# Reading the interface between a minibinder and a DUF6883 protein

The target is a DUF6883 domain-containing protein from Cyanophyceae, the cyanobacteria. Its site combines strands, loops and helices, mixing hydrophobic and charged side chains.

Target sequence: MKLSTDVIIPDAKINQYLLLYREQDDKSKFLAQGGFTQDNSEQLKQAILELIQTEEAIEDSSNQYGIFYRVEGNLKGINRNLAVVTIWLERAIDKKIQFITLKPKKEKKS

Starting design, a helical minibinder of 90 residues: MTYLEMVRDFRRTLKRYMAETGDKERYQPLINEIEAFENELEALTKATGTPMPTLSPAQVDKFYFLAENTMDLSDDFERWRRRQRRRRQQ

Here is the predicted structure of the unmutated complex.
């Protein structure tokens, strides 16, 4: 099952969390490897939307807030692809799907 | 759980994290926003006479904004707690 692209990706999550340097659990240096910065943040949003168009969503868990989904795959960067896991919430109140976070996918031994 | 009960749980959780870490700058701003929304939901519950009032679209968006940020700060707290355990073991 694939998520609809009619989803909520909060601008602040992109600009003030993912692409902003943080002392702990920093995503910005990882995302910069794919060419994503605060100056081209819309391109990160579009790459996330493309990821959910191409990869299957797996129901990961649920709680009183809704149903959590994982979408794993390659985030198509400006200069290289990044292996990622994205987490999404189907909101119980109104069934809208909201982006929660992104993290690097660690390669399994091959 | 009602929406009001969930919002109260956000507040209690973050206040506990703030007390344990001493990091007011990290936790207090969201606690303030939660308290404002808690007051709004209390007024709505009183006005409607139901523990589960229908939320407006803006209220639903605010609820999930607070929930998501509480989850983010809970992750921060768990990482802080793990660092403290490692420091004691060294």
């Amino acid at each position: 099952m694939k998520l609809s692209t009619d989803v909520i990706i909060p601008d602040a999550k992109i600009n003030q969390y993912l692409l902003l340097y943080r002392e702990q659990d920093d995503k910005s240096k990882f995302l910069a490897q794919g060419g994503f910065t605060q100056d081209n943040s819309e391109q990160l949003k579009q790459a996330i939307l493309e990821l959910i168009q191409t990869e299957e969503a797996i129901e990961d868990s649920s709680n009183q807030y809704g149903i959590f989904y994982r979408v794993e795959g390659n985030l198509k960067g400006i200069n290289r692809n990044l292996a990622v896991v994205t987490i999404w919430l189907e909101r119980a109140i109104d069934k809208k799907i909201q982006f929660i976070t992104l993290k690097p996918k660690k390669e399994k031994k091959s | 759980m009602t929406y009001l009960e969930m919002v109260r749980d956000f507040r209690r959780t973050l206040k506990r994290y703030m007390a344990e870490t001493g990091d007011k700058e990290r936790y207090q701003p969201l606690i303030n926003e939660i308290e404002a929304f808690e007051n709004e939901l209390e007024a709505l519950t009183k006005a409607t006479g139901t523990p589960m009032p229908t939320l407006s679209p803006a209220q639903v968006d605010k609820f999930y904004f607070l929930a998501e940020n509480t989850m983010d700060l809970s992750d921060d707290f768990e990482r802080w707690r793990r660092r403290q355990r490692r420091r004691r073991q060294q």

All structures and outcomes here are computed from models of the binding interface, not measured. Each step alters the best design so far, initially the starting design, and its substitutions carry forward only where stated. Residues belong to the binder unless marked as the target's.

## Step 1: F63E

Problem: F63, on helix 3, rests against target Y65 and I93. Is F63E a predicted improvement over the starting design?

Solution: No, it is a large step backward, with no reliable binding orientation. Glutamate probably puts a charge where these nonpolar surfaces need a hydrophobic partner.

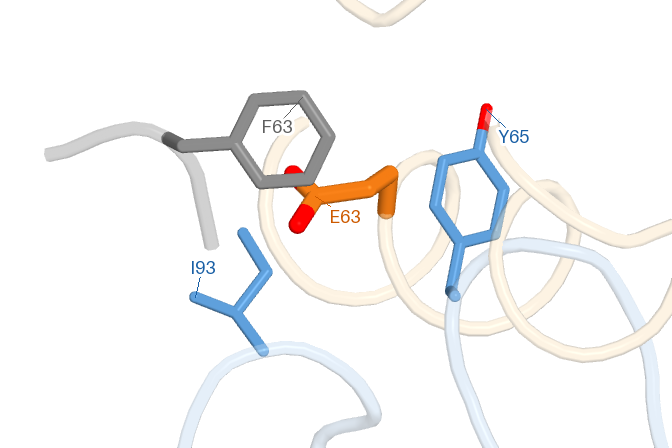
F63E is overlaid on the earlier pose, with the old side chain gray, the new one orange, and target Y65 and I93 blue. Only one of the repeated predictions is pictured each time, with dashes for its possible hydrogen bonds; the discussion ignores those that don't recur across predictions.

## Step 2: Y64K

Problem: Y64, on helix 3, contacts target Y65, L89, R91 and I93 and hydrogen-bonds to the target backbone at Y65, A92 and I93. Does Y64K enhance predicted binding?

Solution: No, it sharply reduces predicted binding and leaves the binder's placement uncertain. Flexible, charged lysine presumably cannot reproduce the ring's packing and hydrogen-bond geometry.

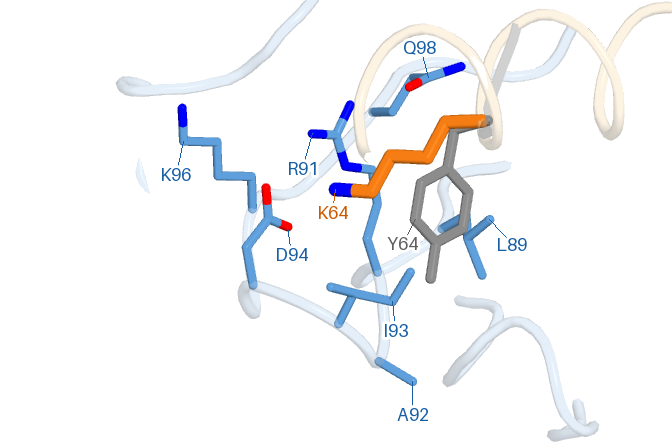
Y64K is overlaid on the earlier pose near target L89, R91, A92 and I93.

## Step 3: F63D

Problem: Aspartate replaces the F63 ring that meets target Y65 and I93. Is F63D expected to outperform the best design so far?

Solution: No, it underperforms badly, and no convincing complex emerges. As with glutamate, lost hydrophobic contact and the cost of burying a charge are likely causes.

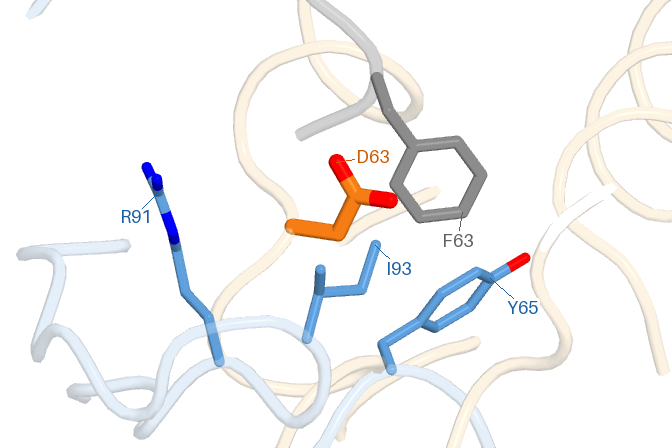
F63D is overlaid on the earlier pose near target Y65, R91 and I93.

## Step 4: D61A

Problem: D61, on helix 3, forms a salt bridge with target R91 but lies near the negative target D94. Is D61A a predicted improvement?

Solution: No, it is a major setback, and the binder has no dependable placement. The salt bridge apparently matters more than relief from the nearby repulsion.

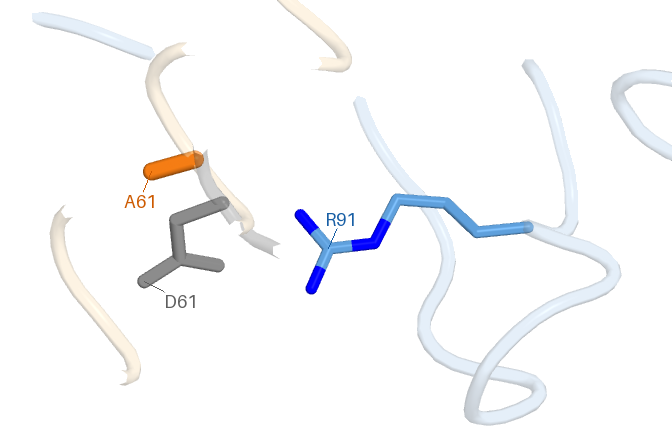
D61A is shown beside target R91.

## Step 5: V60I, Y64F and R79A

Problem: Along helix 3, V60 touches target I93, Y64 packs and hydrogen-bonds around that same residue, and R79 touches target D25. Do V60I, Y64F and R79A together enhance predicted binding?

Solution: No, they greatly reduce predicted binding, leaving the arrangement unresolved. Losing the Y64 hydroxyl is a plausible cause, but this step cannot separate the substitutions.

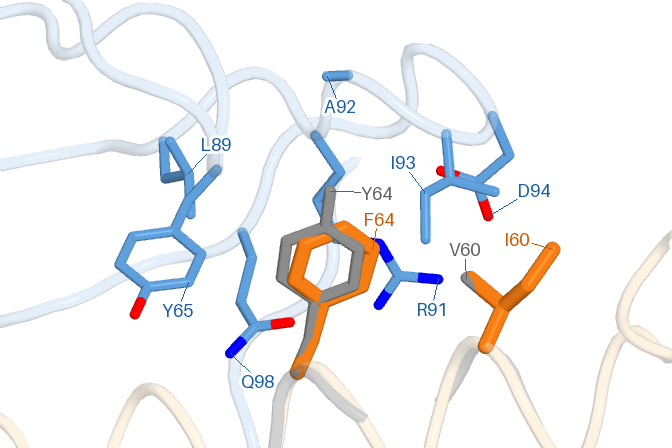
Y64F and V60I are overlaid on the earlier pose near target Y65, A92 and I93.

## Step 6: A67F

Problem: A67, on helix 3, touches target Y65. Is A67F expected to outperform the best design so far?

Solution: Yes, by a wide margin, and A67F carries forward. The ring reaches target Y65, F68 and L89, while M71 gains contact with target I100. Phenylalanine likely fills hydrophobic space that alanine leaves empty.

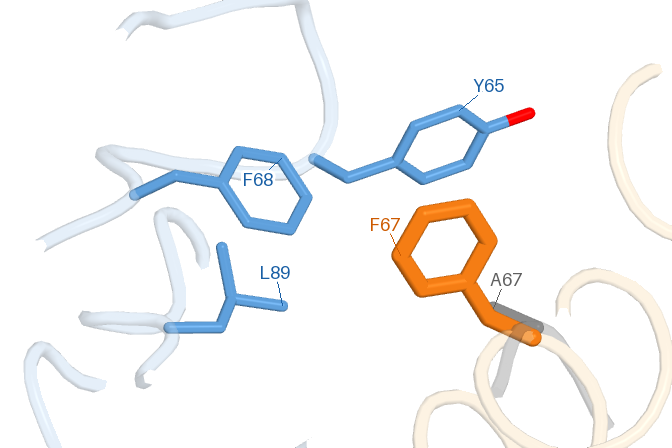
A67F is shown with target Y65, F68 and L89.

## Step 7: F67Y

Problem: F67 lies against target Y65, F68 and L89. Is F67Y, which adds a hydroxyl, a predicted improvement?

Solution: No, it is on par, so F67 stays. Tyrosine keeps the packing and hydrogen-bonds to target N63, while E68 gains a hydrogen bond to target Q98. These bonds may only repay the cost of displacing water.

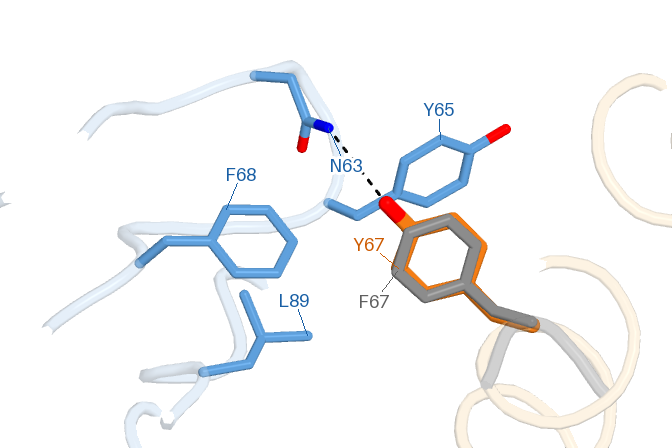
F67Y is shown with target N63, Y65, F68 and L89.

## Step 8: E68W, M71S and D76K

Problem: On helix 3, E68 forms a salt bridge with target K13 and touches target I100, M71 contacts target F68 and I100, and D76 pairs with target R22. Do E68W, M71S and D76K enhance predicted binding?

Solution: No, predicted binding falls steeply. W68 touches target K13 and I100 without a salt bridge, S71 makes no lasting contact, and K76 sits near the positive target R22. D72 also loses its bridge to target K13, and R79 its contact with target D25. Lost packing and mismatched charges may both contribute.

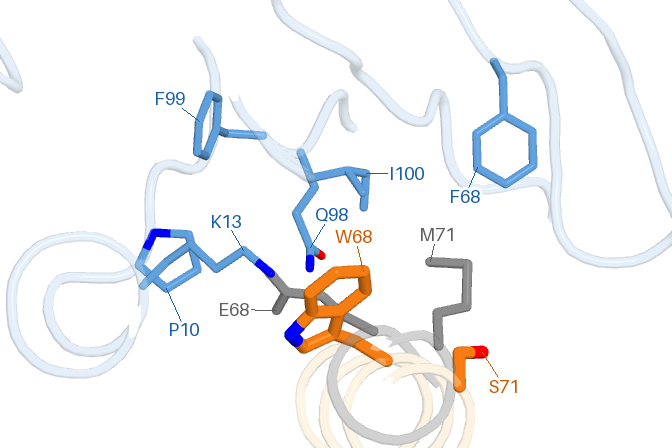
E68W and M71S are shown with target K13, F68 and I100.

## Step 9: Y64V

Problem: Y64 packs among target Y65, L89, R91 and I93 and bonds to the target backbone. With F67 present, is Y64V expected to outperform the best design so far?

Solution: No, it falls far short, with no trustworthy binding orientation. Valine is hydrophobic but probably too short for this space, and it has no hydroxyl.

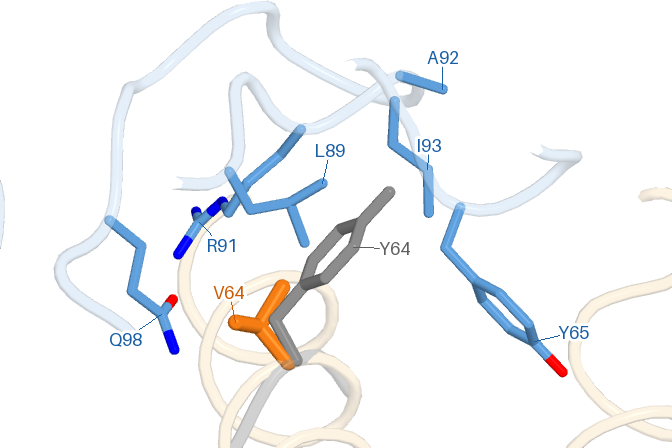
Y64V is overlaid on the earlier pose near target Y65, L89, R91 and I93.

## Step 10: Y64F

Problem: Y64 hydrogen-bonds to the backbone of target Y65, A92 and I93. Is Y64F, which removes only its hydroxyl, a predicted improvement?

Solution: No, it is a large step backward. The ring keeps its packing partners, but the hydrogen bonds disappear and F63 loses contact with target I93. This suggests that the hydroxyl anchors this part of the interface.

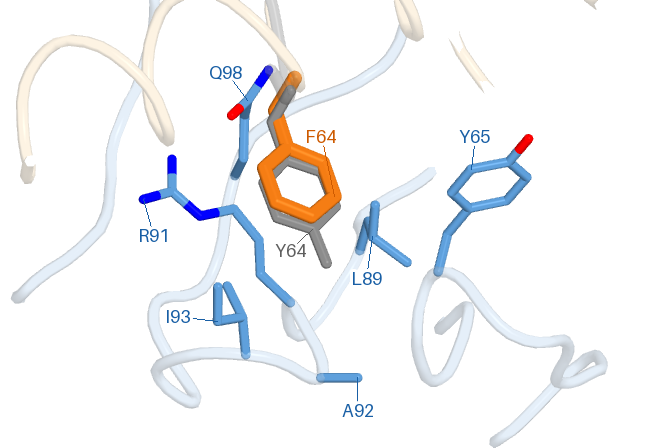
Y64F is shown with target Y65, L89, R91, A92 and I93.

## Step 11: D72Q

Problem: D72, on helix 3, forms a salt bridge with target K13 and touches target Y17. Does D72Q enhance predicted binding?

Solution: No, predicted binding is essentially unaltered, and D72 stays. Neutral glutamine keeps the contact with target Y17 but loses the bridge, which seems dispensable here, perhaps because E68 also pairs with target K13.

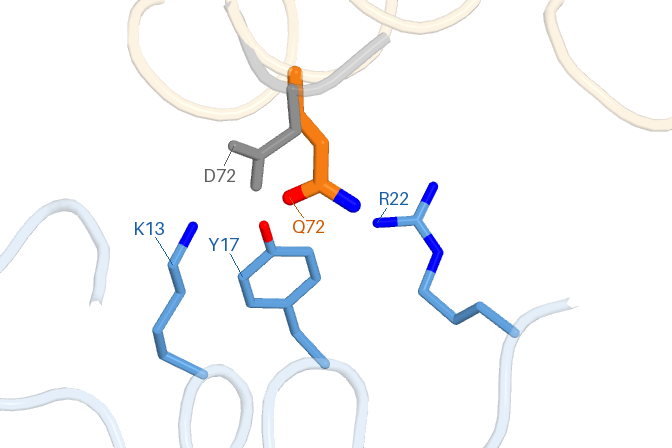
D72Q is shown with target K13, Y17 and R22.

## Step 12: D61S, F67I and E68R

Problem: D61 pairs with target R91, F67 contacts target Y65, F68 and L89, and E68 pairs with target K13. Is the D61S, F67I and E68R variant expected to outperform the best design so far?

Solution: No, it underperforms severely, and the complex is poorly defined. Removing both acids and placing arginine near target K13 could explain this, though no substitution is isolated.

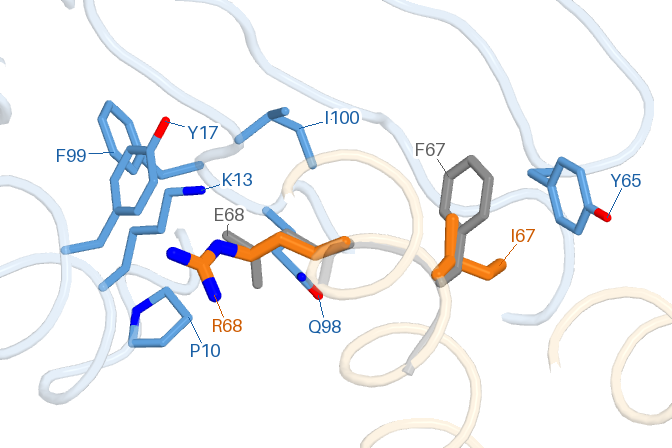
E68R and F67I are overlaid on the earlier pose near target K13, Y65 and I100.

## Step 13: V60Y

Problem: V60 sits against target I93 and D94. Is V60Y a predicted improvement?

Solution: No, it is much worse. Tyrosine still touches target I93 but loses target D94. Its ring may be too bulky to sit snugly against this loop.

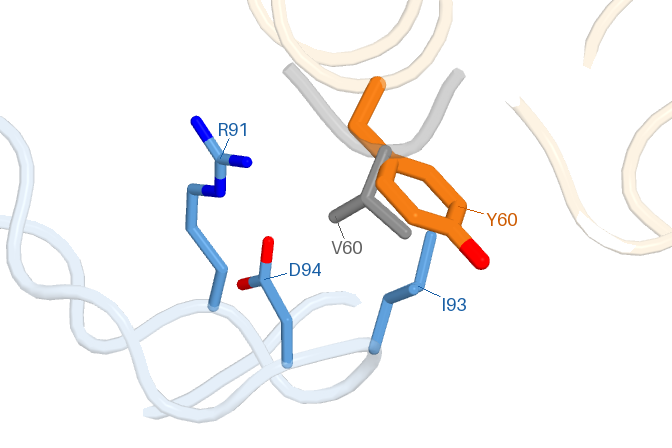
V60Y is shown with target R91, I93 and D94.

## Step 14: F63V

Problem: F63 contacts target Y65 and I93. Does F63V, which keeps the position hydrophobic, enhance predicted binding?

Solution: No, it strongly reduces predicted binding. Valine makes no consistent contact with the target, suggesting that this position needs reach as well as hydrophobicity.

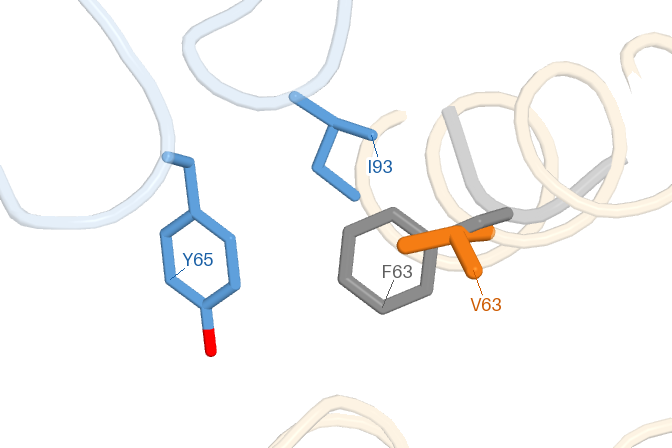
F63V is shown with target Y65 and I93.

## Step 15: E68W

Problem: E68 touches target I100 and forms a salt bridge with target K13. Is E68W alone expected to outperform the best design so far?

Solution: No, it falls far behind. Tryptophan contacts target Y65, F68, L89 and I100 and makes a backbone hydrogen bond with target K13. However, the salt bridge goes, and M71 loses target F68 and I100. The large ring probably crowds out its neighbour.

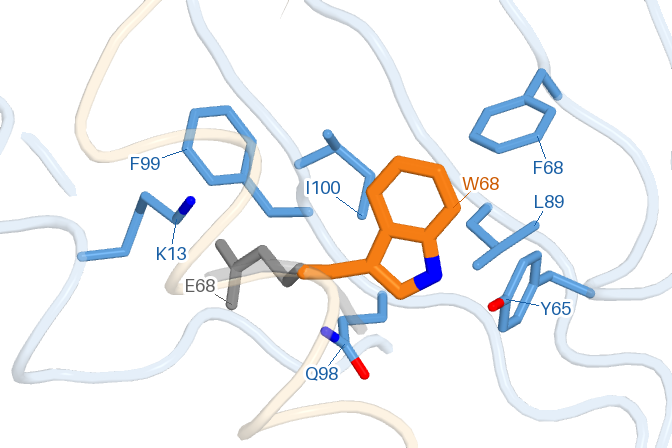
E68W is shown with target K13, Y65, F68, L89 and I100.

## Step 16: F10M, N39K and T45I

Problem: F10, on helix 1, touches target Y65, while N39 and T45, on helix 2, have no regular target partners. Are F10M, N39K and T45I together a predicted improvement?

Solution: Yes, they are an improvement, and all three carry forward. M10 still meets target Y65, K39 and I45 remain without partners, and the binder's F65 gains contact with target I8, P10 and Q98. A subtle repositioning may help, but no single substitution can take the credit.

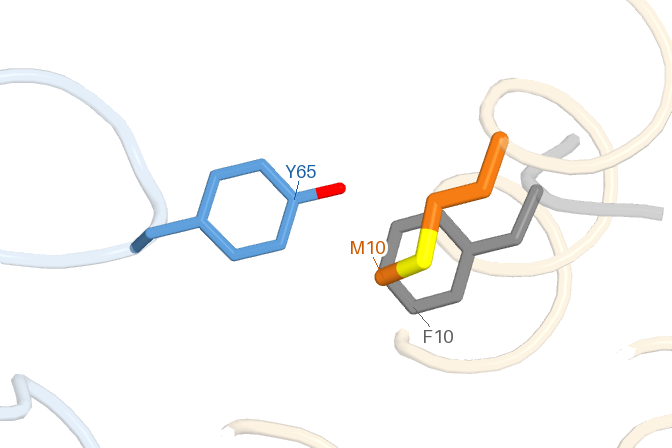
F10M is shown beside target Y65.

## Step 17: Y3R, F67I and D76E

Problem: Y3, on helix 1, touches target I93; F67 contacts target Y65, F68 and L89; and D76 pairs with target R22 beside target D25. Do Y3R, F67I and D76E enhance predicted binding?

Solution: No, predicted binding is about the same, and none is kept. R3 still touches target I93, I67 reaches only target Y65, and M10 loses that residue. E76 keeps the salt bridge and adds a hydrogen bond to target Y17. Gains may offset losses, or isoleucine may simply be large enough at position 67.

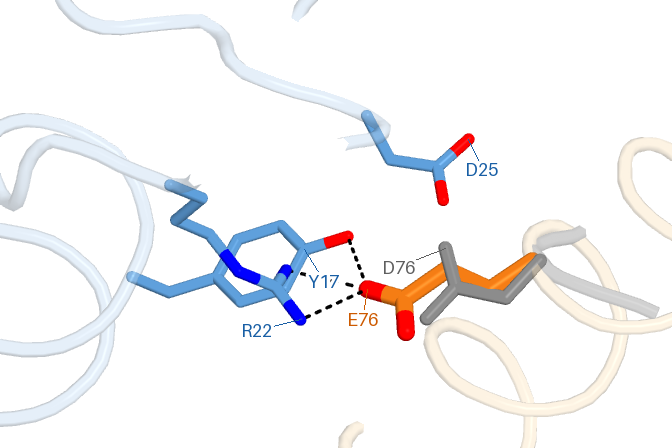
D76E is shown with target Y17, R22 and D25.

## Step 18: E68S

Problem: E68 lies against target K13 and I100, forming a salt bridge with the lysine. Is E68S expected to outperform the best design so far?

Solution: Yes, it does better, and E68S carries forward. Serine hydrogen-bonds to target K13. Elsewhere, R26 gains a salt bridge with target D25, and R83 loses its hydrogen bond to target Q24. A small polar residue may satisfy the lysine without crowding the adjacent hydrophobic contacts.

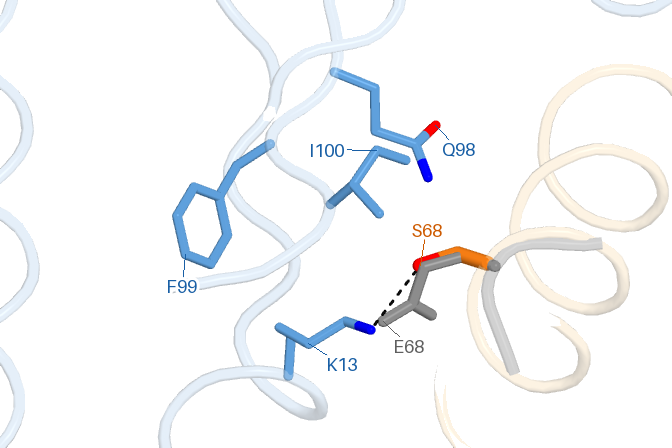
E68S is shown with target K13, Q98, F99 and I100.

## Step 19: M1Q

Problem: M1, in the loop at the binder's N-terminus, only grazes target Q64. Is M1Q a predicted improvement?

Solution: No, it is on par, so M1 stays. Glutamine hydrogen-bonds to target Q64, but such a bond probably adds little at a mobile chain end.

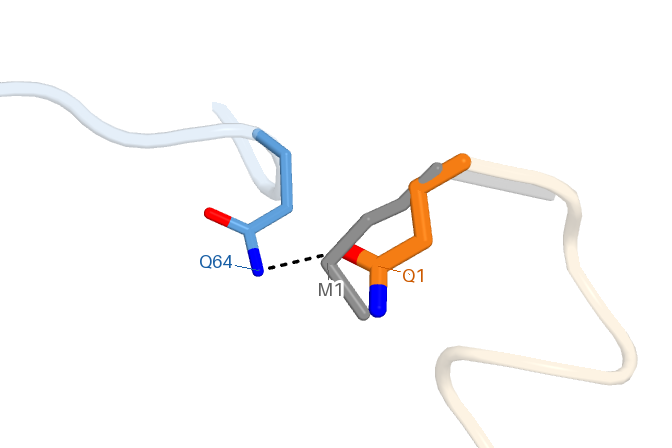
M1Q is shown beside target Q64.

## What this target wants from a binder

The best design overall comes from step 18. It carries F10M, N39K, T45I, A67F and E68S, has a confidently modelled interface, and is predicted to bind far better than the starting design.

Final sequence: MTYLEMVRDMRRTLKRYMAETGDKERYQPLINEIEAFEKELEALIKATGTPMPTLSPAQVDKFYFLFSNTMDLSDDFERWRRRQRRRRQQ

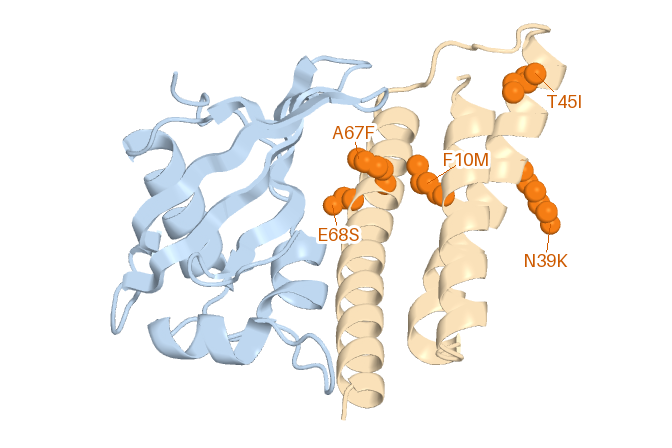
The whole final complex shows the target in pale blue and the binder in pale orange, with side chains that differ from the start as orange spheres.

The predictions favor an interface carried by helix 3 against target Y65, F68, L89, I93 and I100. They call for tyrosine at position 64, with both ring and hydroxyl, and phenylalanine at 63. Position 67 suits phenylalanine or tyrosine, with isoleucine tolerated in one combination. Compact V60 and hydrophobic M71 complete the packing.

Around this core, the models favor aspartate at 61 for target R91 and a small polar serine at 68 for target K13. An acid at 76 appears to suit target R22, although that position changes only alongside others.

The predictions argue against acidic or short residues at 63, losing the hydroxyl at 64 or the charge at 61, and bulky aromatics at 60 or 68. Extra hydrogen bonds from positions 1 and 67 bring no clear predicted gain, so a new contact appears useful only when it improves the fit as a whole.